The binder covered an exposed β-strand of a bacterial DUF6036 domain-containing protein, along with the helices and loops around it. This surface mixed nonpolar side chains with acidic and basic ones.

Target sequence: MGDGEPEELESRAPEGKDLAFLCRELNERNAQYVIVGGFAIIAAGYARTTVDIDILIGNSVENEARVFDALAKLPDGCVRELQPGDVGAYMVVRVADEIVVDLMASASGIGYDEASKDIVWRELAGVQIPFASPALLWRMKRVTGRDKDAGDLSFLRQWFASQGQAPPP

Starting minibinder, 80 residues: MSERAEELRRRLIAFLFGGDGRRRVFRFPKDPAGLARMLPLVDSPAFRAPRLDPDDPSDVFPELMRAIDEALDRYERQNR

Predicted complex (target, then binder):
């Protein structure tokens, strides 16, 4: 009779309640942010799962601090390893807490000031959440060239067709 | 690309993406200059590569992979 081997610490996949929790903390701190990536595609109506929360944030030290304070509410406090200015200095900063949160100051060359003009607000579990619009998601994903984005791009093309629109150029 | 450059590429990828469950925060550099500054670290005899996890990160950020290759080219030229 022995103890099991120590478990590897791994993040679990986030659910809608995790997104709502984090966005509540962000909203309470007046953080500038937009939800992008998988959760934004799901919010647009694509039935799939995602493995992280992707957040495009306003690129100021003050806003970054508000975002870090919100992420510090996650169970492992992993965001404390970050330094001021890290999000603006790197392409992506990944915080692998109990759930994975990816922070970026721009996505495919699009920063918060531009992205914030193209948001769809949705309520989830009583929390108002700013999601990147389908048009914004199209612009962000069309240039990545990743095979895993092909399903998302196909969905977005269908979404535009359902609105009587062509995808943006 | 030389055998040494290919080895350094593997080490840099393992440094950026690898982990045995220990690393909780990851910083993905924007450009080749930032990546080139990391190469002396992974080129060190004292460097211990973390486990590459996942085994194939090729579908993570194509811009980053291109920047890695450019950083390796720069590093190789500087070290003759």
């Amino acid at each position: 009779m022995g103890d099991g081997e120590p478990e590897e610490l791994e993040s679990r996949a986030p659910e809608g309640k995790d997104l709502a929790f984090l966005c509540r903390e962000l909203n309470e701190r007046n953080a500038q942010y937009v939800i992008v990536g998988g959760f934004a595609i799901i919010a647009a109506g694509y039935a799939r799962t995602t493995v992280d929360i992707d957040i495009l944030i306003g690129n100021s030290v003050e806003n970054e601090a508000r975002v870090f304070d919100a992420l510090a509410k996650l169970p492992d406090g992993c965001v404390r390893e970050l330094q001021p200015g890290d999000v603006g200095a790197y392409m992506v900063v990944r915080v692998a807490d109990e759930i994975v949160v990816d922070l970026m100051a721009s996505a495919s060359g699009i920063g918060y000031d531009e992205a914030s003009k193209d948001i769809v607000w949705r309520e989830l579990a009583g929390v108002q959440i700013p999601f990147a619009s389908p048009a914004l998601l199209w612009r962000m994903k069309r240039v990545t060239g990743r095979d895993k984005d092909a399903g998302d791009l196909s969905f977005l093309r269908q979404w535009f067709a359902s609105q009587g629109q062509a995808p943006p150029p | 690309m030389s055998e040494r450059a290919e080895e350094l590429r593997r080490r840099l990828i393992a440094f950026l993406f690898g982990g045995d469950g220990r690393r909780r925060v990851f910083r993905f550099p924007k450009d080749p200059a930032g990546l080139a500054r990391m190469l002396p670290l992974v080129d060190s005899p004292a460097f211990r590569a973390p486990r590459l996890d996942p085994d194939d990160p090729s579908d993570v950020f194509p811009e980053l992979m291109r920047a890695i290759d450019e950083a390796l080219d720069r590093y190789e030229r500087q070290n003759r």

Binder residues 24–28 paired with the target strand running from M91 to A96, while the binder's third helix lay against target M91, V92 and T144. Each design was compared with the parent sequence, the best obtained up to that point. All structures and effects were computed, and none was confirmed by experiment.

## Design 1: D59->P

The loop mutation D59->P left predicted affinity about the same. The aspartate had no steady partner, and proline only grazed target M140.

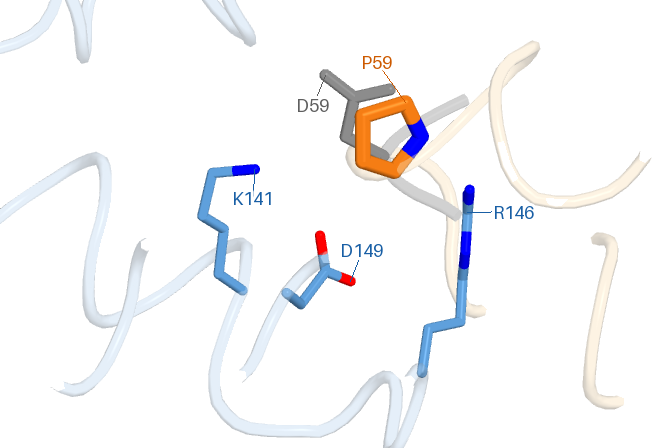
D59->P near target K141, R146 and D149, with the old side chain gray, the new one orange and target residues blue. Here and below, any dashes link polar atoms that lie close in one sampled model; the text counts only contacts that most of the models share.

## Design 2: D59->N

D59->N also made little difference to predicted binding. Neither side chain engaged the target steadily, so the charge seemed unimportant in this background.

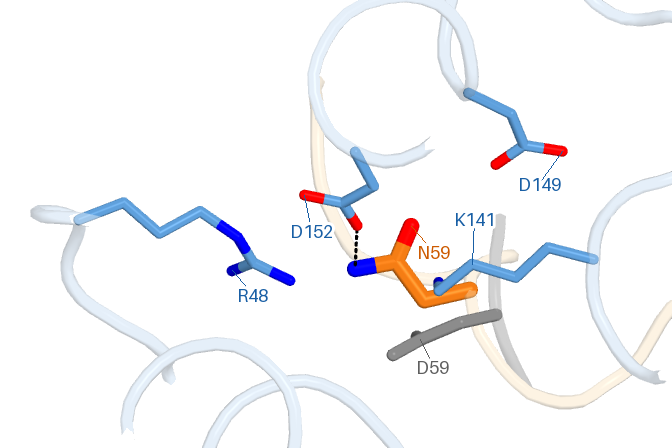
D59->N near target K141, D149 and D152.

## Design 3: V25->R and D59->N

Combining V25->R with D59->N was predicted to weaken binding. In the binder strand, V25 had rested against target C78, E81 and L82; the variant could not be placed reliably. Since D59->N alone was neutral, the long, charged arginine was the likely cause.

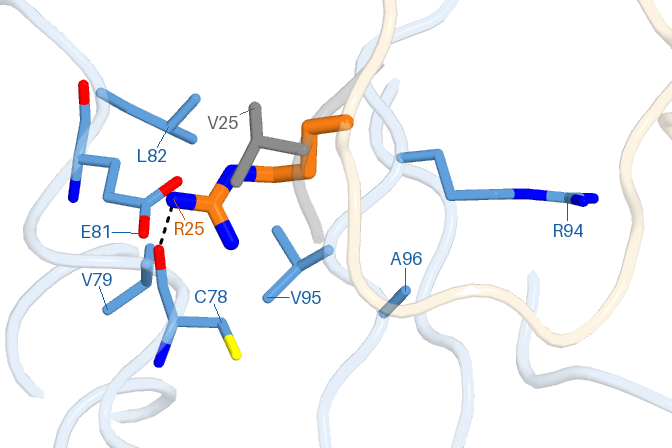
V25->R beside target C78, E81 and L82.

## Design 4: V25->H

With V25->H, predicted affinity decreased. No dependable complex emerged, but histidine, like arginine, is larger and more polar than valine and may have fitted poorly against target C78 and L82.

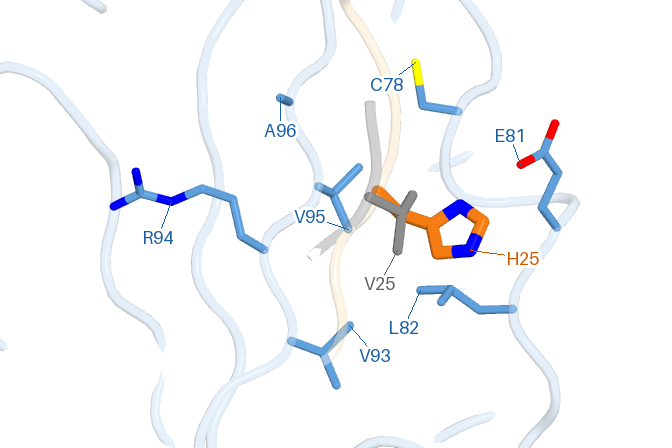
V25->H among target C78, L82 and V95.

## Design 5: R27->N and P29->W

R27->N and P29->W together lowered predicted affinity. Binder R27 had formed a salt bridge with target D86 and a hydrogen bond to the E81 backbone, whereas loop residue P29 made only glancing contact. Short, neutral asparagine cannot form that bridge, but the pose was uncertain and the tryptophan could also have been responsible.

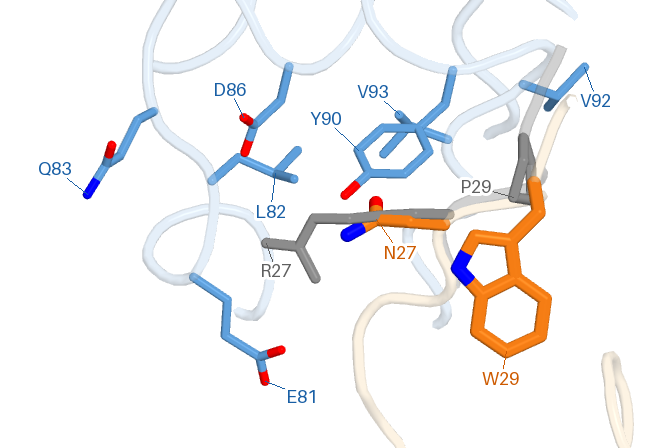
R27->N and P29->W near target E81, D86 and Y90.

## Design 6: F26->D and K30->R

Predicted binding weakened with F26->D and K30->R. Binder F26 had lain against target R94, and K30, in the loop after the strand, had hydrogen-bonded to the backbone of target G88. Either lost aromatic packing or a bulkier charged tip might have mattered; no reliable pose distinguished them.

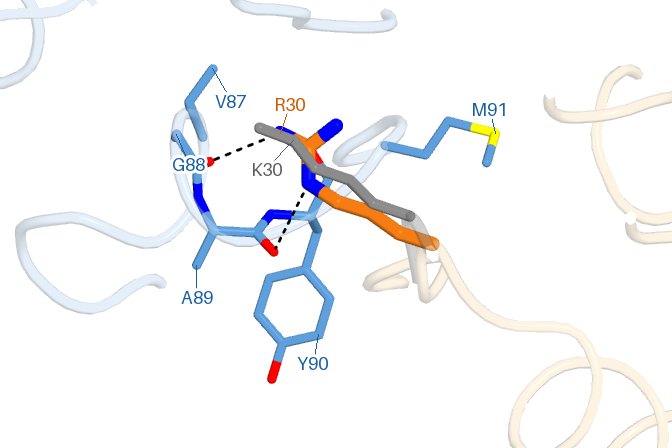
K30->R beside target G88, A89, Y90 and M91.

## Design 7: P29->E and E63->F

The pair P29->E and E63->F decreased predicted affinity. Binder P29 had brushed target Y90 and M91, and E63, in the third helix, had leaned on M91. The variant's placement was uncertain, so contacts did not explain the loss.

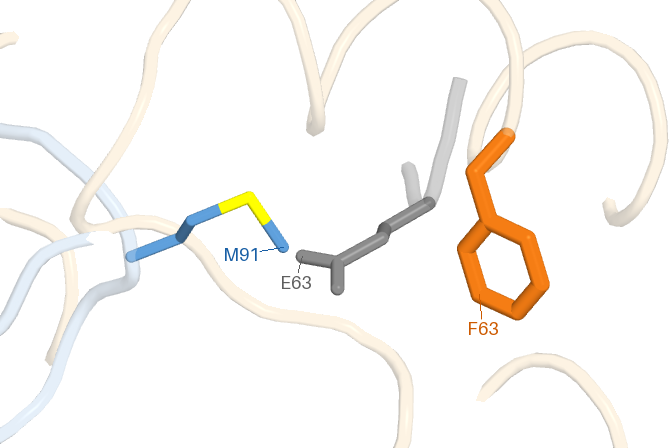
E63->F near target M91, with the variant laid onto the parent's pose.

## Design 8: K30->L

On its own, K30->L was predicted to weaken binding. Lysine had stretched across target A89, Y90 and M91 and bonded to the G88 backbone. Leucine lacks both that reach and the amino group, a plausible explanation, although no trustworthy pose was obtained.

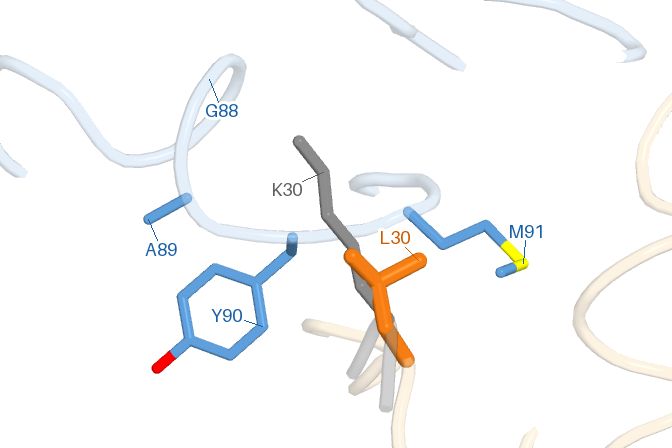
K30->L alongside target residues G88 through M91.

## Design 9: F26->Y and G34->E

Predicted affinity increased with F26->Y and G34->E. Tyrosine preserved the backbone pairing and packing with target R94 and also reached A96, while E34, in the second helix, had no steady target contact. Broader aromatic coverage may have helped, but neither mutation was tested alone. This design became the parent sequence.

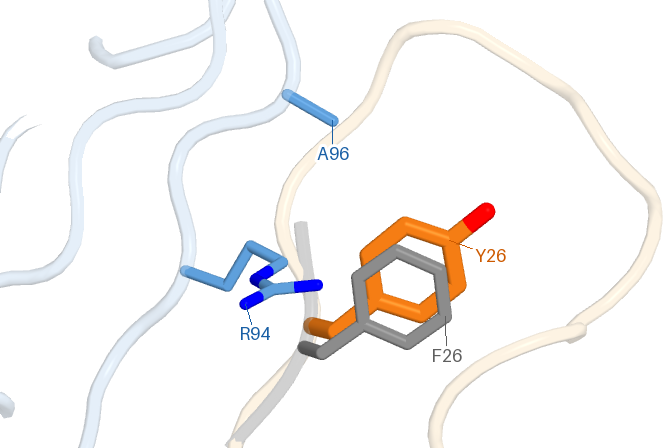
F26->Y beside target R94 and A96.

## Design 10: F28->V and D59->V

F28->V with D59->V was predicted to strengthen binding greatly. Binder V28 kept its backbone bonds to target M91 and V92 and now packed against both, and binder F17 gained contact with V92. Position 59 gave up a salt bridge to target R146, present in this parent, and merely skimmed D54.

Valine favors β-strands, and its smaller size at position 28 may have allowed a closer fit, though the mutations were not separated. Both were carried forward.

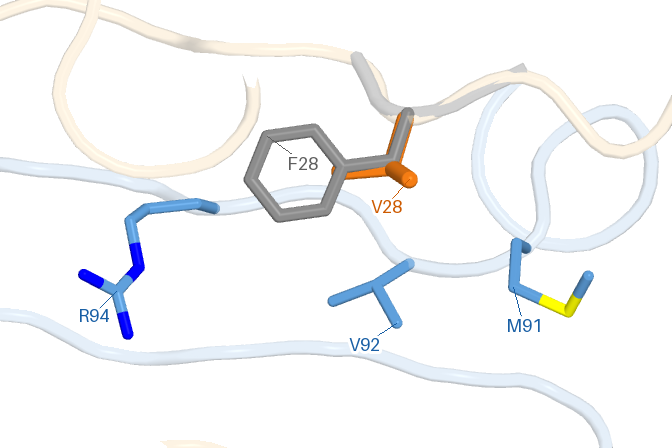
F28->V against target M91, V92 and R94.

## Design 11: R23->T and V28->K

Predicted affinity fell sharply with R23->T and V28->K. Binder loop residue R23 had formed a salt bridge with target D76 and bonded to the backbone of L9 and E10. The variant had no credible pose; losing those interactions, placing a charge against nonpolar target M91 and V92, or both could have been responsible.

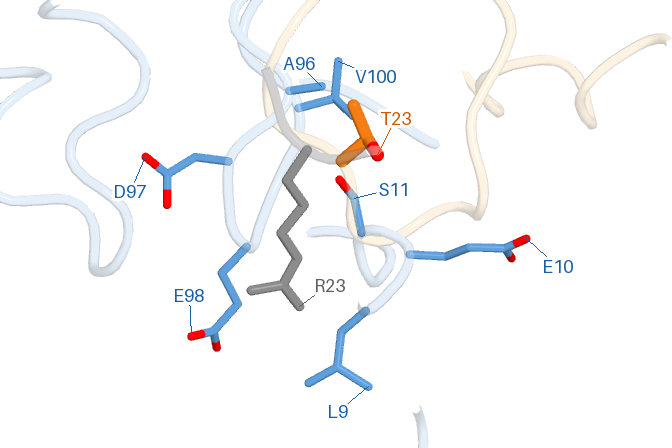
R23->T near target L9, E10, D97 and E98, with the variant laid onto the parent's pose.

## Design 12: L64->K

L64->K, in the third helix, caused a large decrease in predicted affinity. Leucine had touched target M91. Lysine retained that contact and gained salt bridges to target D54 and D102, but lay against V92 and near positively charged R94. Repulsion and the cost of burying a charge probably outweighed the new bridges.

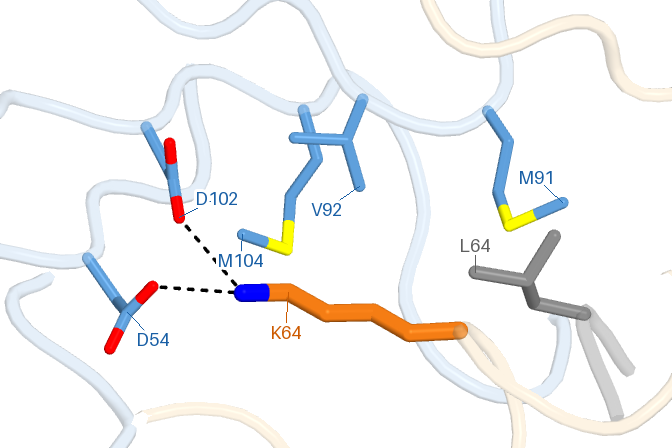
L64->K among target D54, M91, V92 and D102.

## Design 13: F61->Y

F61->Y left predicted affinity essentially unchanged. Both rings reached from the third helix to target V92 and M104, and the hydroxyl added hydrogen bonds to D54 and D102. These may only have repaid the cost of displacing water.

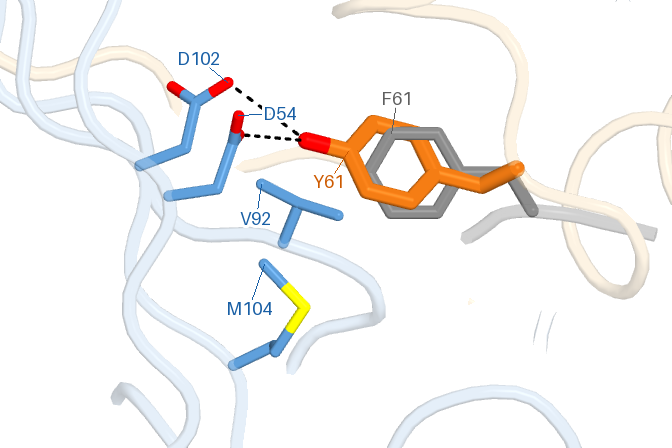
F61->Y near target D54, V92, D102 and M104.

## Design 14: P62->D

Predicted binding held steady with P62->D. Proline and aspartate each made only marginal contact around target residues 140–144, suggesting that this helix position contributed little.

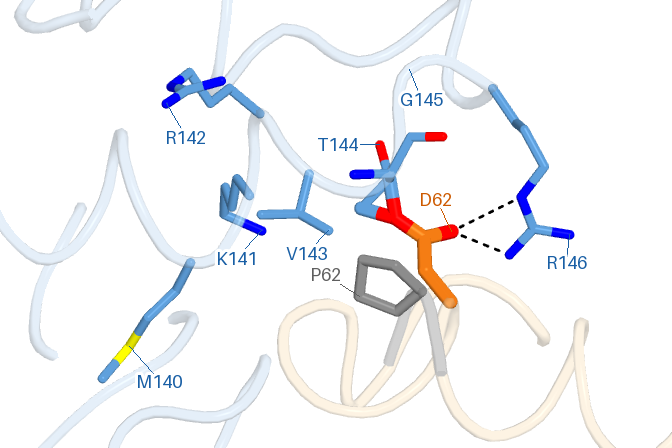
P62->D near target K141, V143 and T144.

## Design 15: F17->Q and K30->L

Together, F17->Q and K30->L were predicted to weaken binding markedly. In the first helix, Q17 kept a backbone hydrogen bond to target R94 but lost the ring's packing against V92 and R94. Binder L30 touched only target M91, losing G88, A89 and Y90. This supported the reading of Design 8, although the share due to F17->Q remained unknown.

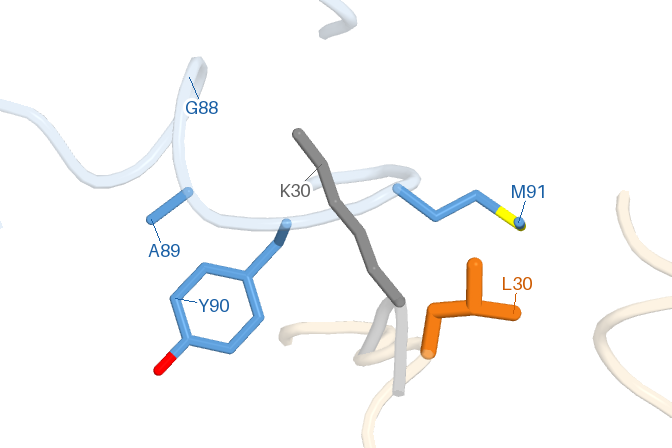
K30->L next to target G88, A89, Y90 and M91.

## Design 16: R22->A and V25->P

R22->A and V25->P had little net effect on predicted affinity. Loop position 22 stayed peripheral. Proline lost valine's backbone hydrogen bond to target E81 but nestled against C78, E81 and L82, consistent with a preference for compact, nonpolar side chains.

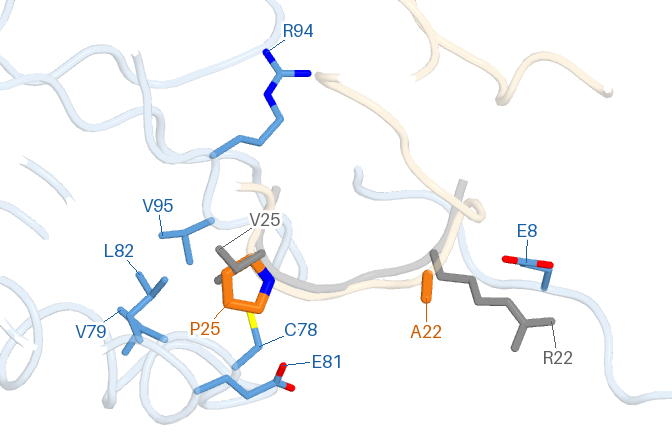
V25->P and R22->A with target E8, C78, E81 and L82.

## Design 17: R23->E and F61->W

With R23->E and F61->W, predicted affinity stayed near that of the parent sequence. Binder E23 lost the arginine's contacts, but neighboring R24 took over the salt bridge to target D76, perhaps compensating. The ring at position 61 moved from target V92 and M104 to T144 and R146.

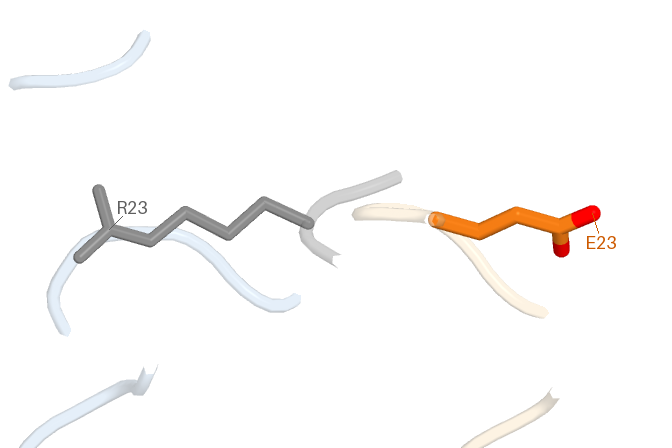
R23->E with the old binder laid onto the new pose and no target residue close enough to draw.

## Design 18: D56->V

The loop mutation D56->V increased predicted affinity. Aspartate had touched target V51 and sat near negatively charged D52. With valine the pose shifted: its backbone bonded to target R146, and binder D55 gained a salt bridge to target K148. Relief of repulsion may have let the loop settle differently. The mutation was retained.

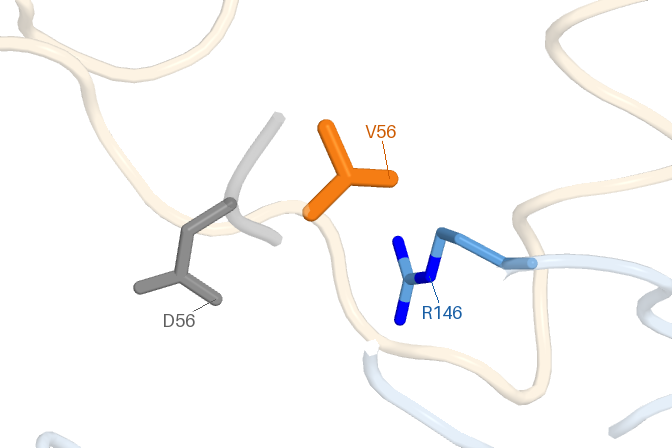
D56->V near target R146, with the old binder laid onto the new pose.

## What the predictions favored

Design 18 was the best overall, with predicted affinity far above that of the start. It carried F26->Y, F28->V, G34->E, D56->V and D59->V.

Final sequence: MSERAEELRRRLIAFLFGGDGRRRVYRVPKDPAELARMLPLVDSPAFRAPRLDPDVPSVVFPELMRAIDEALDRYERQNR

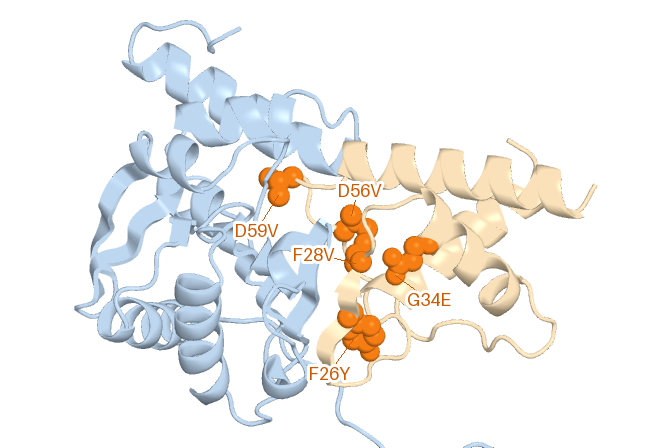
The final complex, with the target pale blue, the binder pale orange and side chains that differ from the start as orange spheres.

The predictions favored a binder strand paired with target M91–A96. It carried a compact nonpolar residue at 25, an aromatic at 26, arginine at 27 facing target D86, and valine at 28, although the evidence for positions 26–28 came from paired mutations. Around the strand, the preferred arrangement placed binder K30 at the target G88 backbone, binder F17 and L64 over target V92 and M91, and an arginine at 23 or 24 near target D76. In the loop before the third helix, valine was favored over aspartate at 56 and possibly at 59. Positions 61 and 62 were more permissive, accepting other aromatics and aspartate, respectively.

The predictions argued against large polar residues at binder position 25, leucine at 30, and lysine against the nonpolar patch of target M91 and V92, even where it could form new salt bridges.